# A nanobody against a CAP domain protein

The target is a CAP domain-containing protein from Robertkochia.

Target sequence: MNAPIFKDTVRLCFLSMLGCILFSCSPDPGEELYVPHAEVVTDLQSEVFELINAHRDSLGLNPLTNLDLAYLKAEEHTEYMIASGKVSHDFFYDREAYLVAHADAEQVAENVAFAFSTAKGVVKAWLESPSHKSIIEGDFSHASICAMKGSDGSYFYTHLFIKK

Starting nanobody, numbered sequentially like the target: QVKLEESGGGSVQAGGSLRLSCAASGHISSLGMWGWFRQVPGKEREGVARIVTSTGGTWYADSVRDRFTISQDNAKNTVYLQMNSLKLEDTAIYYCTLLYNSLSNPGDIVNVWGQGTQVTVSS

A model of the two together, with the target as the first chain:
Amino acid sequence: MNAPIFKDTVRLCFLSMLGCILFSCSPDPGEELYVPHAEVVTDLQSEVFELINAHRDSLGLNPLTNLDLAYLKAEEHTEYMIASGKVSHDFFYDREAYLVAHADAEQVAENVAFAFSTAKGVVKAWLESPSHKSIIEGDFSHASICAMKGSDGSYFYTHLFIKK
Amino acid sequence: QVKLEESGGGSVQAGGSLRLSCAASGHISSLGMWGWFRQVPGKEREGVARIVTSTGGTWYADSVRDRFTISQDNAKNTVYLQMNSLKLEDTAIYYCTLLYNSLSNPGDIVNVWGQGTQVTVSS
């Protein structure tokens, strides 16, 4: 059983403070995003998407179509994982609620991964894990995958699956 | 299952230095990431530093950048945190972590935490 290692709640301790020394009175830019030089790896994302749909096709399942609002949520979570150094489903309920409210989602599921530098590697690893495979083969209509590489060489993945 | 054993904590005066160590027992995959987190009692844990095992790439929280250095010895399955120029606000329980892909089920991510070691900085 995967332990409740993900029970640590990350609140908003990400930031937001401040009254500072008034050295230069520059206003806070109003954004507290401090992502350590993470970048989307577009080719990697596309290849994962294609491999997952090829796998589904081999089983006679419908192809999954990208959903822009889900991609946005996958990207936000991937940035969170890179910044925190955690691989987790933290805040999944919030992502699900958003997609239900704004994308008419009936069901949402999520696979996450880290460290794999190739699409074939991460997809193979997910398919060798029964719980992740069950999601990949599930009754969904849409999916969105974000893959990012941090400046430290770490790779992180969030794959959201949506039934509309 | 991998276990982590931390050492090197203790008490030091502000401006001083400490070196934390954390050793993993057992076999881990080459695709992993060491981390140090800290927690002041009653507050949320916060990330301090991390190092990717395969590349040696590092990340530091802004509050410790340029004062703390994370390093690894892969031959000994050990990570270190050198803490210099310690401040009162560095007082916390420090946890090492190891994140790696399971050798038995490669899609499953294992996130292991040490027991924590106290660092106390006094004026």
């Amino acid at each position: 059983m995967n332990a409740p290692i993900f029970k640590d709640t990350v609140r908003l301790c990400f930031l937001s403070m401040l009254g500072c020394i008034l050295f230069s009175c520059s206003p806070d830019p109003g954004e507290e995003l401090y992502v350590p030089h993470a970048e989307v790896v577009t080719d990697l994302q596309s290849e994962v998407f294609e491999l997952i749909n090829a796998h589904r096709d081999s089983l006679g399942l419908n192809p999954l179509t990208n959903l822009d609002l889900a991609y946005l949520k996958a990207e936000e979570h991937t940035e969170y994982m890179i910044a925190s150094g955690k691989v987790s489903h933290d805040f999944f309920y919030d992502r699900e609620a958003y997609l239900v409210a704004h994308a008419d989602a009936e069901q949402v599921a999520e696979n996450v991964a880290f460290a794999f530098s190739t699409a074939k590697g991460v997809v193979k690893a997910w398919l060798e894990s029964p719980s992740h495979k069950s999601i990949i083969e599930g009754d969904f209509s849409h999916a969105s995958i974000c893959a990012m590489k941090g400046s430290d060489g770490s790779y992180f993945y969030t794959h959201l699956f949506i039934k509309k | 299952q991998v276990k982590l054993e931390e050492s090197g904590g203790g008490s030091v005066q502000a401006g001083g230095s400490l070196r934390l160590s954390c050793a993993a027992s057992g076999h881990i995959s080459s695709l992993g990431m060491w981390g140090w987190f800290r927690q002041v009692p009653g507050k949320e844990r916060e990330g301090v530093a991390r190092i990717v095992t395969s590349t040696g790439g590092t990340w530091y929280a802004d509050s410790v950048r340029d004062r703390f250095t994370i390093s690894q010895d892969n031959a000994k399955n050990t990570v270190y945190l050198q803490m210099n120029s310690l401040k009162l606000e560095d007082t916390a329980i420090y946890y090492c972590t190891l994140l790696y892909n399971s050798l038995s089920n490669p899609g499953d991510i294992v996130n292991v935490w040490g027991q924590g070691t106290q660092v106390t900085v006094s004026s």

All structures here are computer models, and all binding effects are predicted from them, not measured.

## CDR3 and CDR2 on the target surface

The first design swaps L99F and D108V in CDR3, where L99 packs against target V87 and F114 and D108 hydrogen-bonds to target S129. The variant is predicted to be strongly affinity-lowering. No reliable pose emerges; crowding or the lost hydrogen bond could be responsible. The starting nanobody remains the incumbent.

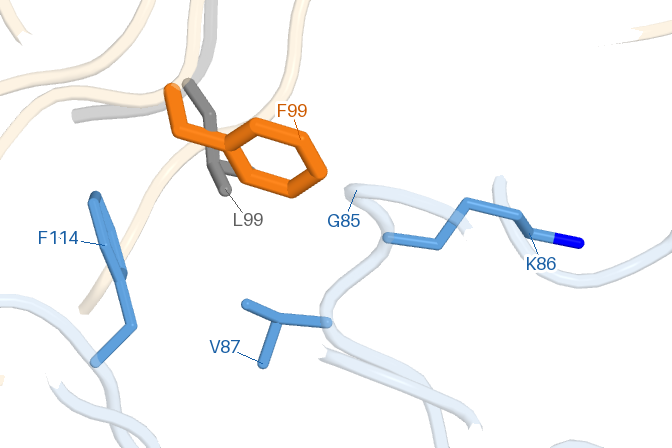
L99F beside target V87 and F114, with the old side chain gray, the new one orange and target residues blue. Only one of the repeated predictions is pictured each time, with dashes for its possible hydrogen bonds; a bond that most other predictions lack is treated as absent in the text.

W59Y alters a CDR2 residue resting on target P36, and N105Y a CDR3 residue grazing target E128. If you make both, predicted binding goes up, giving a new incumbent. The pose shifts: Y59 meets target V35 and P36, and Y105 target S129 and P130. Binder D108 and N111 gain hydrogen bonds to target H132 and the V87 backbone, respectively. Either swap may drive this reseating.

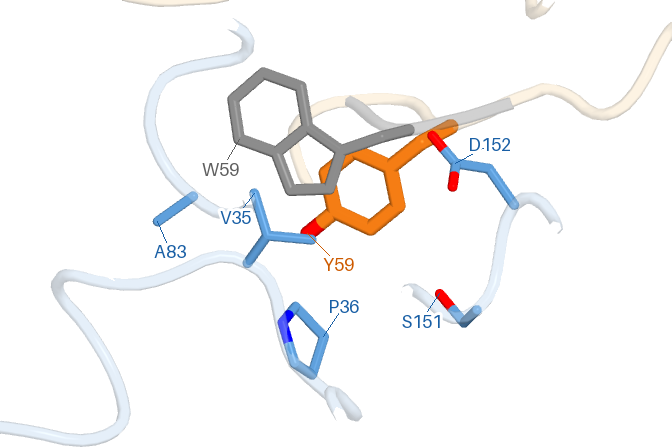
W59Y near target V35 and P36.

M33R replaces a CDR1 methionine lying against target G85, while Y59W returns tryptophan to the V35–P36 contact. With these, the modelled hold loosens sharply, and the incumbent stays. The pose is uncertain. Tryptophan was accommodated earlier, so suspicion falls on arginine's charge at a packing site.

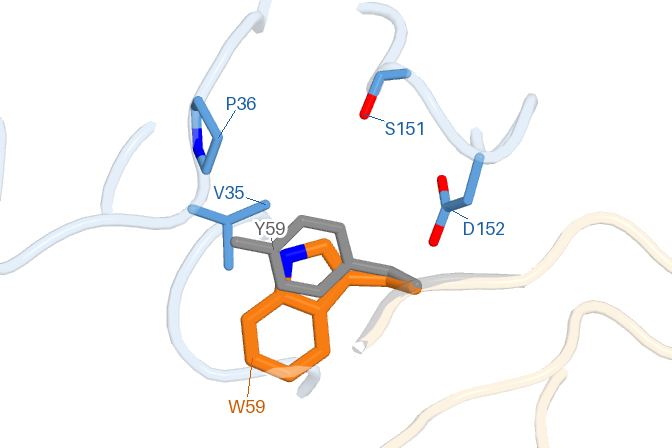
Y59W near target V35 and P36.

Y105Q changes the ring on target S129 and P130, and I109F the CDR3 side chain on target V87, A113 and F114. Under this pair, predicted affinity goes up, and both swaps carry forward. Q105 hydrogen-bonds to S129 and F109 packs against V87 and F114, although binder N101 leaves target F116. The new bond or the aromatic packing may account for the gain.

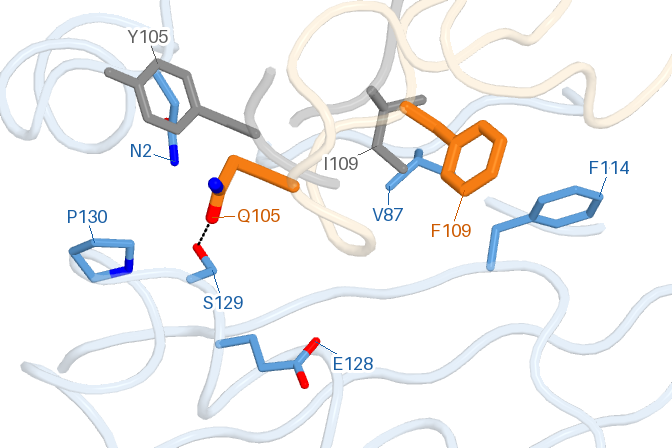
I109F and Y105Q with target V87, F114, S129 and P130.

Q105S and F109L shrink those same residues, which contact target S129 and the V87–F114 patch. For this variant, computed binding strength falls steeply, leaving the incumbent in place. No dependable pose forms. Serine may be too short for the bond, or leucine too small for the patch.

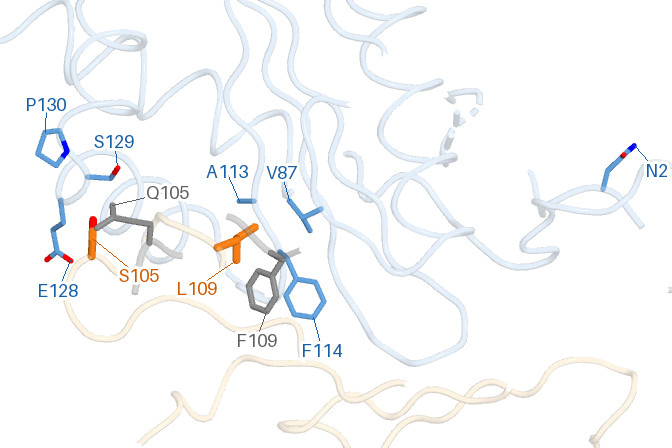
F109L and Q105S with target V87, F114 and S129.

## Around target Y34 and F114

Y59K removes a ring that, in the incumbent, lies along target Y34, V35 and P36 and hydrogen-bonds to the V35 backbone. This swap is predicted to be strongly affinity-lowering and is dropped. The model cannot place the binder reliably, suggesting that a flexible, charged chain is a poor substitute for tyrosine's flat face.

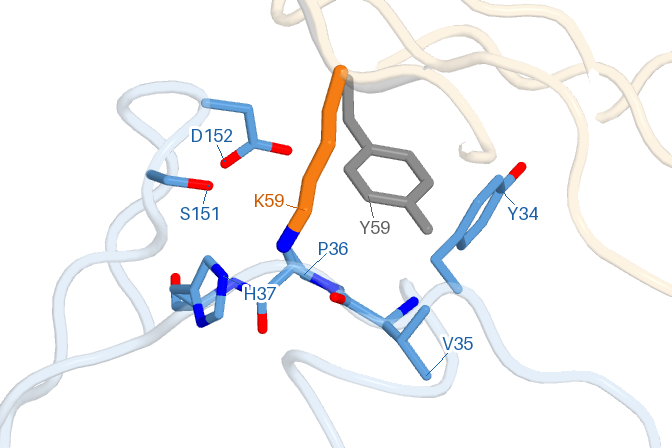
Y59K beside target Y34, V35 and P36.

M33H and F109I change two neighbors of target F114; M33 also touches target G85, and F109 target V87. If you make both, predicted binding goes far down, and neither is kept. The pose is unresolved. Isoleucine served earlier, which hints that the rigid, polar histidine fits poorly.

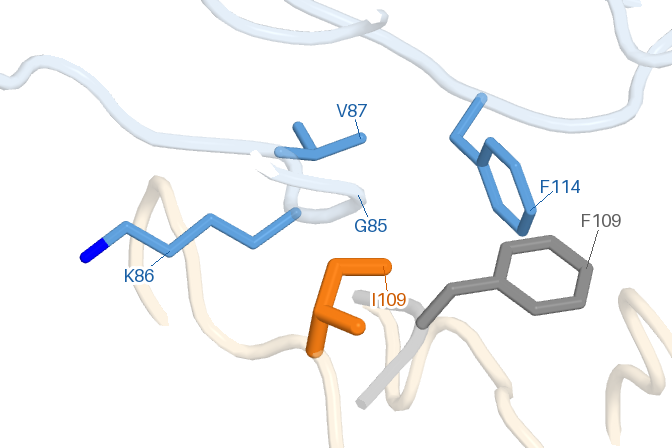
F109I near target V87 and F114.

G57S and T58Y enlarge two CDR2 residues that only brush target D152. With them, the modelled hold loosens greatly, so the incumbent stands. No convincing pose results. The sparse contacts do not explain this, though the loop may need glycine's flexibility.

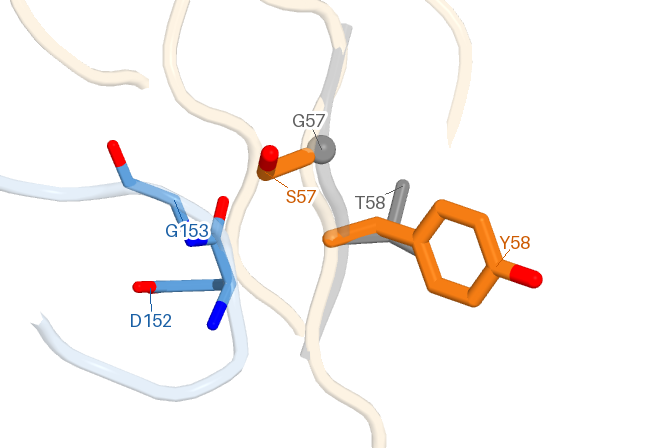
G57S and T58Y near target D152 and G153.

G35E adds an acidic side chain in CDR1, where glycine scarcely reaches target Y34. Under this swap, predicted affinity drops steeply, and glycine stays. E35 packs against and hydrogen-bonds to Y34, and binder R50 gains a bond to the target A83 backbone. However, binder F37 loses Y34, and binder G47 loses its backbone bond with target L33. Glutamate probably displaces this target loop from the framework, costing more than its new bonds repay.

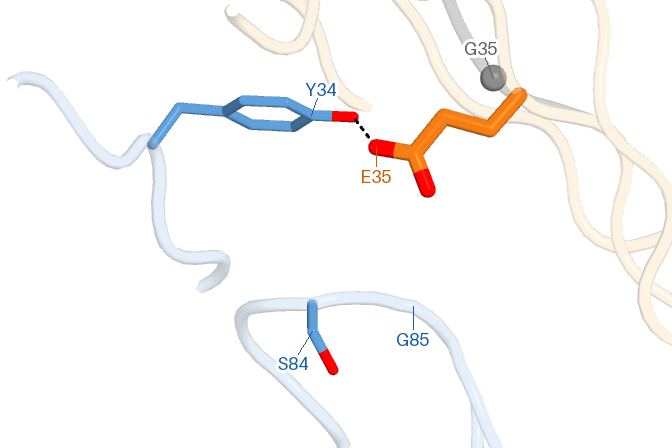
G35E beside target Y34, S84 and G85.

G32L replaces another CDR1 glycine, in glancing contact with target F114. For this variant, computed binding strength shrinks drastically, and the swap is discarded. No trustworthy pose is found. Leucine may lack room, or the loop may need a backbone shape that glycine favors.

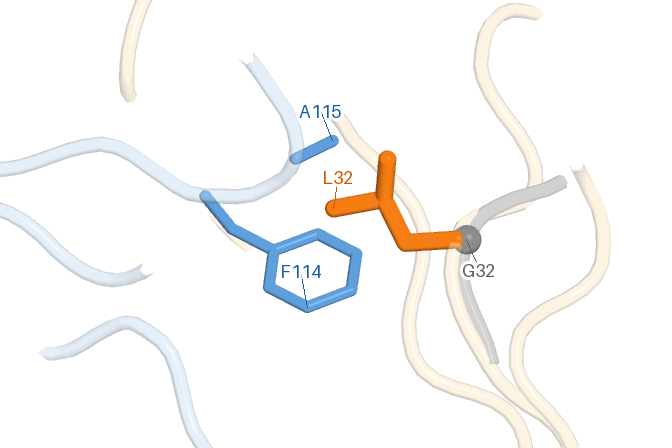
G32L near target F114 and A115.

F109W enlarges the ring on target V87 and F114. The variant is predicted to be affinity-enhancing and becomes the incumbent. W109 keeps both contacts and also reaches target A115 and F116. As the only swap, it earns the credit, probably because its broad indole covers more hydrophobic surface.

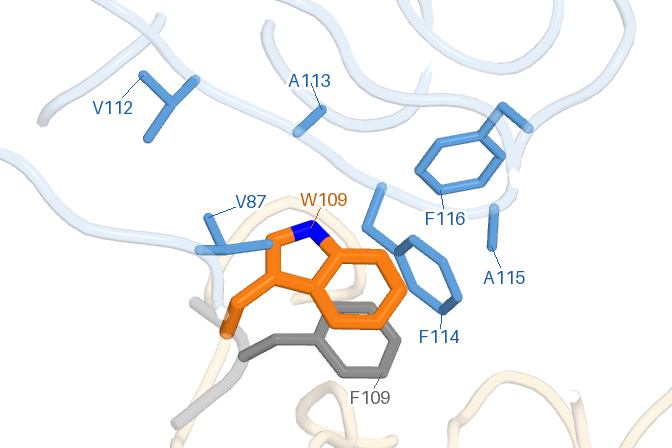
F109W against target V87, F114, A115 and F116.

## The loops flanking binder W109

L31Y changes a CDR1 leucine on target A115 and F116, while Y59F strips the hydroxyl from the ring along target Y34–P36. If you make both, predicted binding goes far down, and the incumbent stays. The pose is uncertain. Crowding at position 31 and loss of the bond to target V35 are both plausible causes.

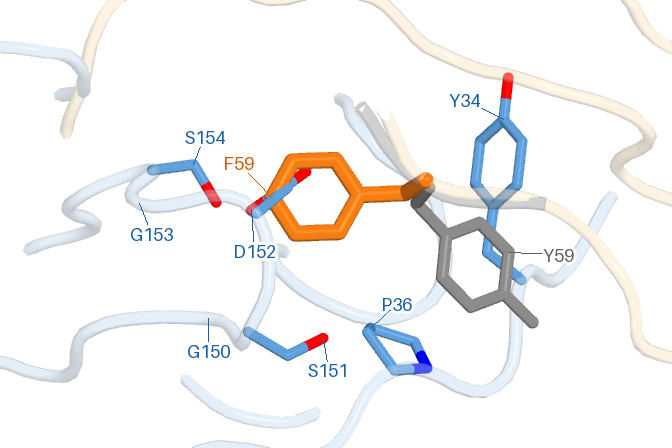
Y59F near target Y34, P36 and D152.

G57S, again near target D152, accompanies G107V, at a CDR3 glycine lightly touching target V112, A125, W126, S129 and H132. With these, the modelled hold loosens sharply, and neither carries forward. No reliable pose appears. So many close neighbors may leave valine no room, although G57S could also be responsible.

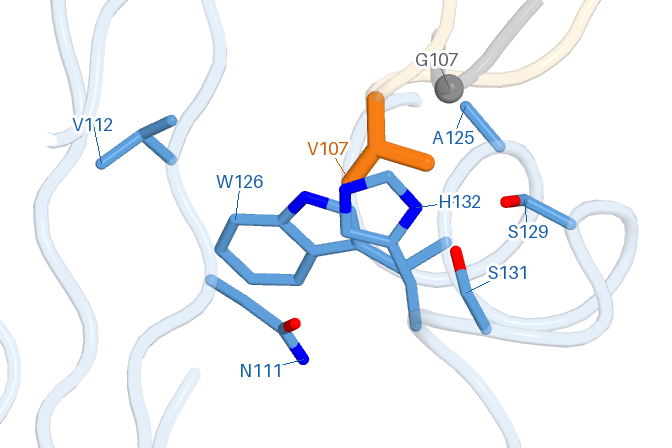
G107V among target V112, A125, W126, S129 and H132.

M33Q makes the contact with target G85 and F114 more polar, and W109F trims the ring spanning target V87 and F114–F116. Under this pair, predicted affinity plunges, and the incumbent remains. The pose is unresolved. Reversing W109 should cost something, but phenylalanine supported a pose earlier, so glutamine probably contributes.

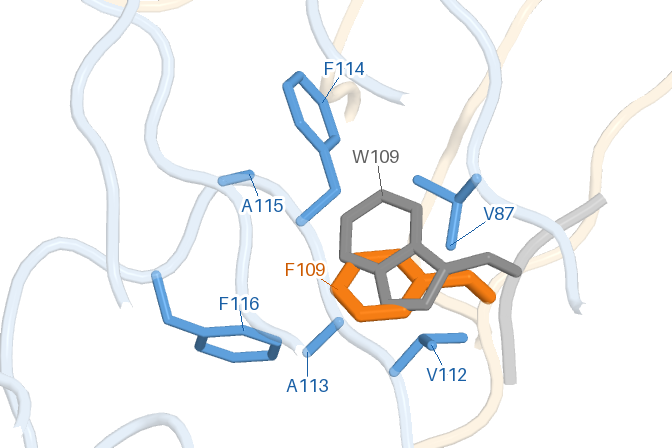
W109F against target V87, F114, A115 and F116.

R50Y replaces a CDR2 arginine that packs against target Y34, hydrogen-bonds to the I82 backbone and forms a salt bridge with D152. Its companion, T97M, alters a CDR3 residue grazing target Y34. For this variant, computed binding strength shrinks greatly, and both swaps are dropped. No dependable pose forms. Losing the salt bridge is a likely cause, though methionine could also crowd Y34.

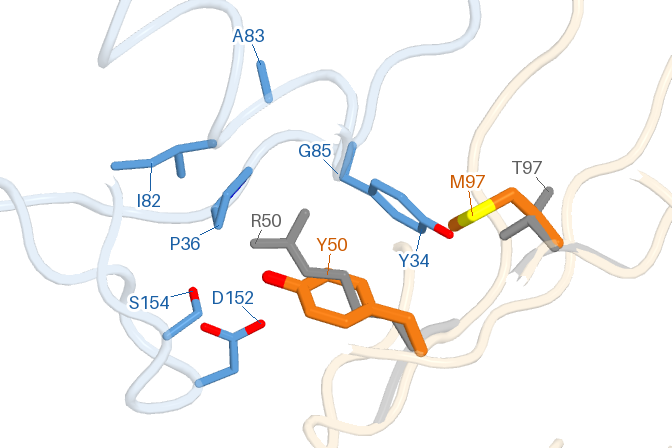
R50Y and T97M near target Y34, I82 and D152.

## What the target wants

The best design carries W59Y, N105Q and I109W. It is predicted to bind far better than the start, with a confidently modelled interface.

Final sequence: QVKLEESGGGSVQAGGSLRLSCAASGHISSLGMWGWFRQVPGKEREGVARIVTSTGGTYYADSVRDRFTISQDNAKNTVYLQMNSLKLEDTAIYYCTLLYNSLSQPGDWVNVWGQGTQVTVSS

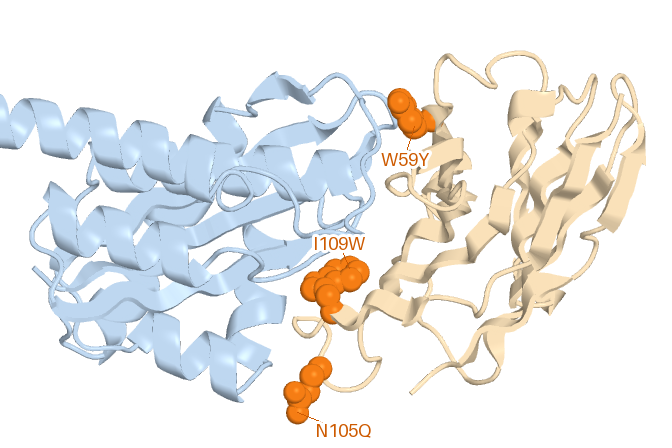
The final complex, with the target pale blue, the binder pale orange and the changed side chains as orange spheres.

The predictions favor hydrophobic cover for target V87 and F114–F116, led by tryptophan at binder position 109 and supported by L31, M33 and L99. Along target Y34–P36 they favor tyrosine at 59, offering both a ring and a hydrogen bond. Binder framework residues F37, R45, G47, A49 and W113 hold the adjoining target E32–Y34 stretch.

Polar anchors complete the modelled interface: binder R50 pairs with target D152, D108 with target S129 and H132, and N111 with the target V87 backbone. Q105 makes no notable final contact, so its value is uncertain.

The predictions disfavor lysine at binder position 59, leucine at 32 and glutamate at 35, each tested alone. Paired swaps also caution, less conclusively, against polar residues at 33 and against replacing glycines 57 and 107.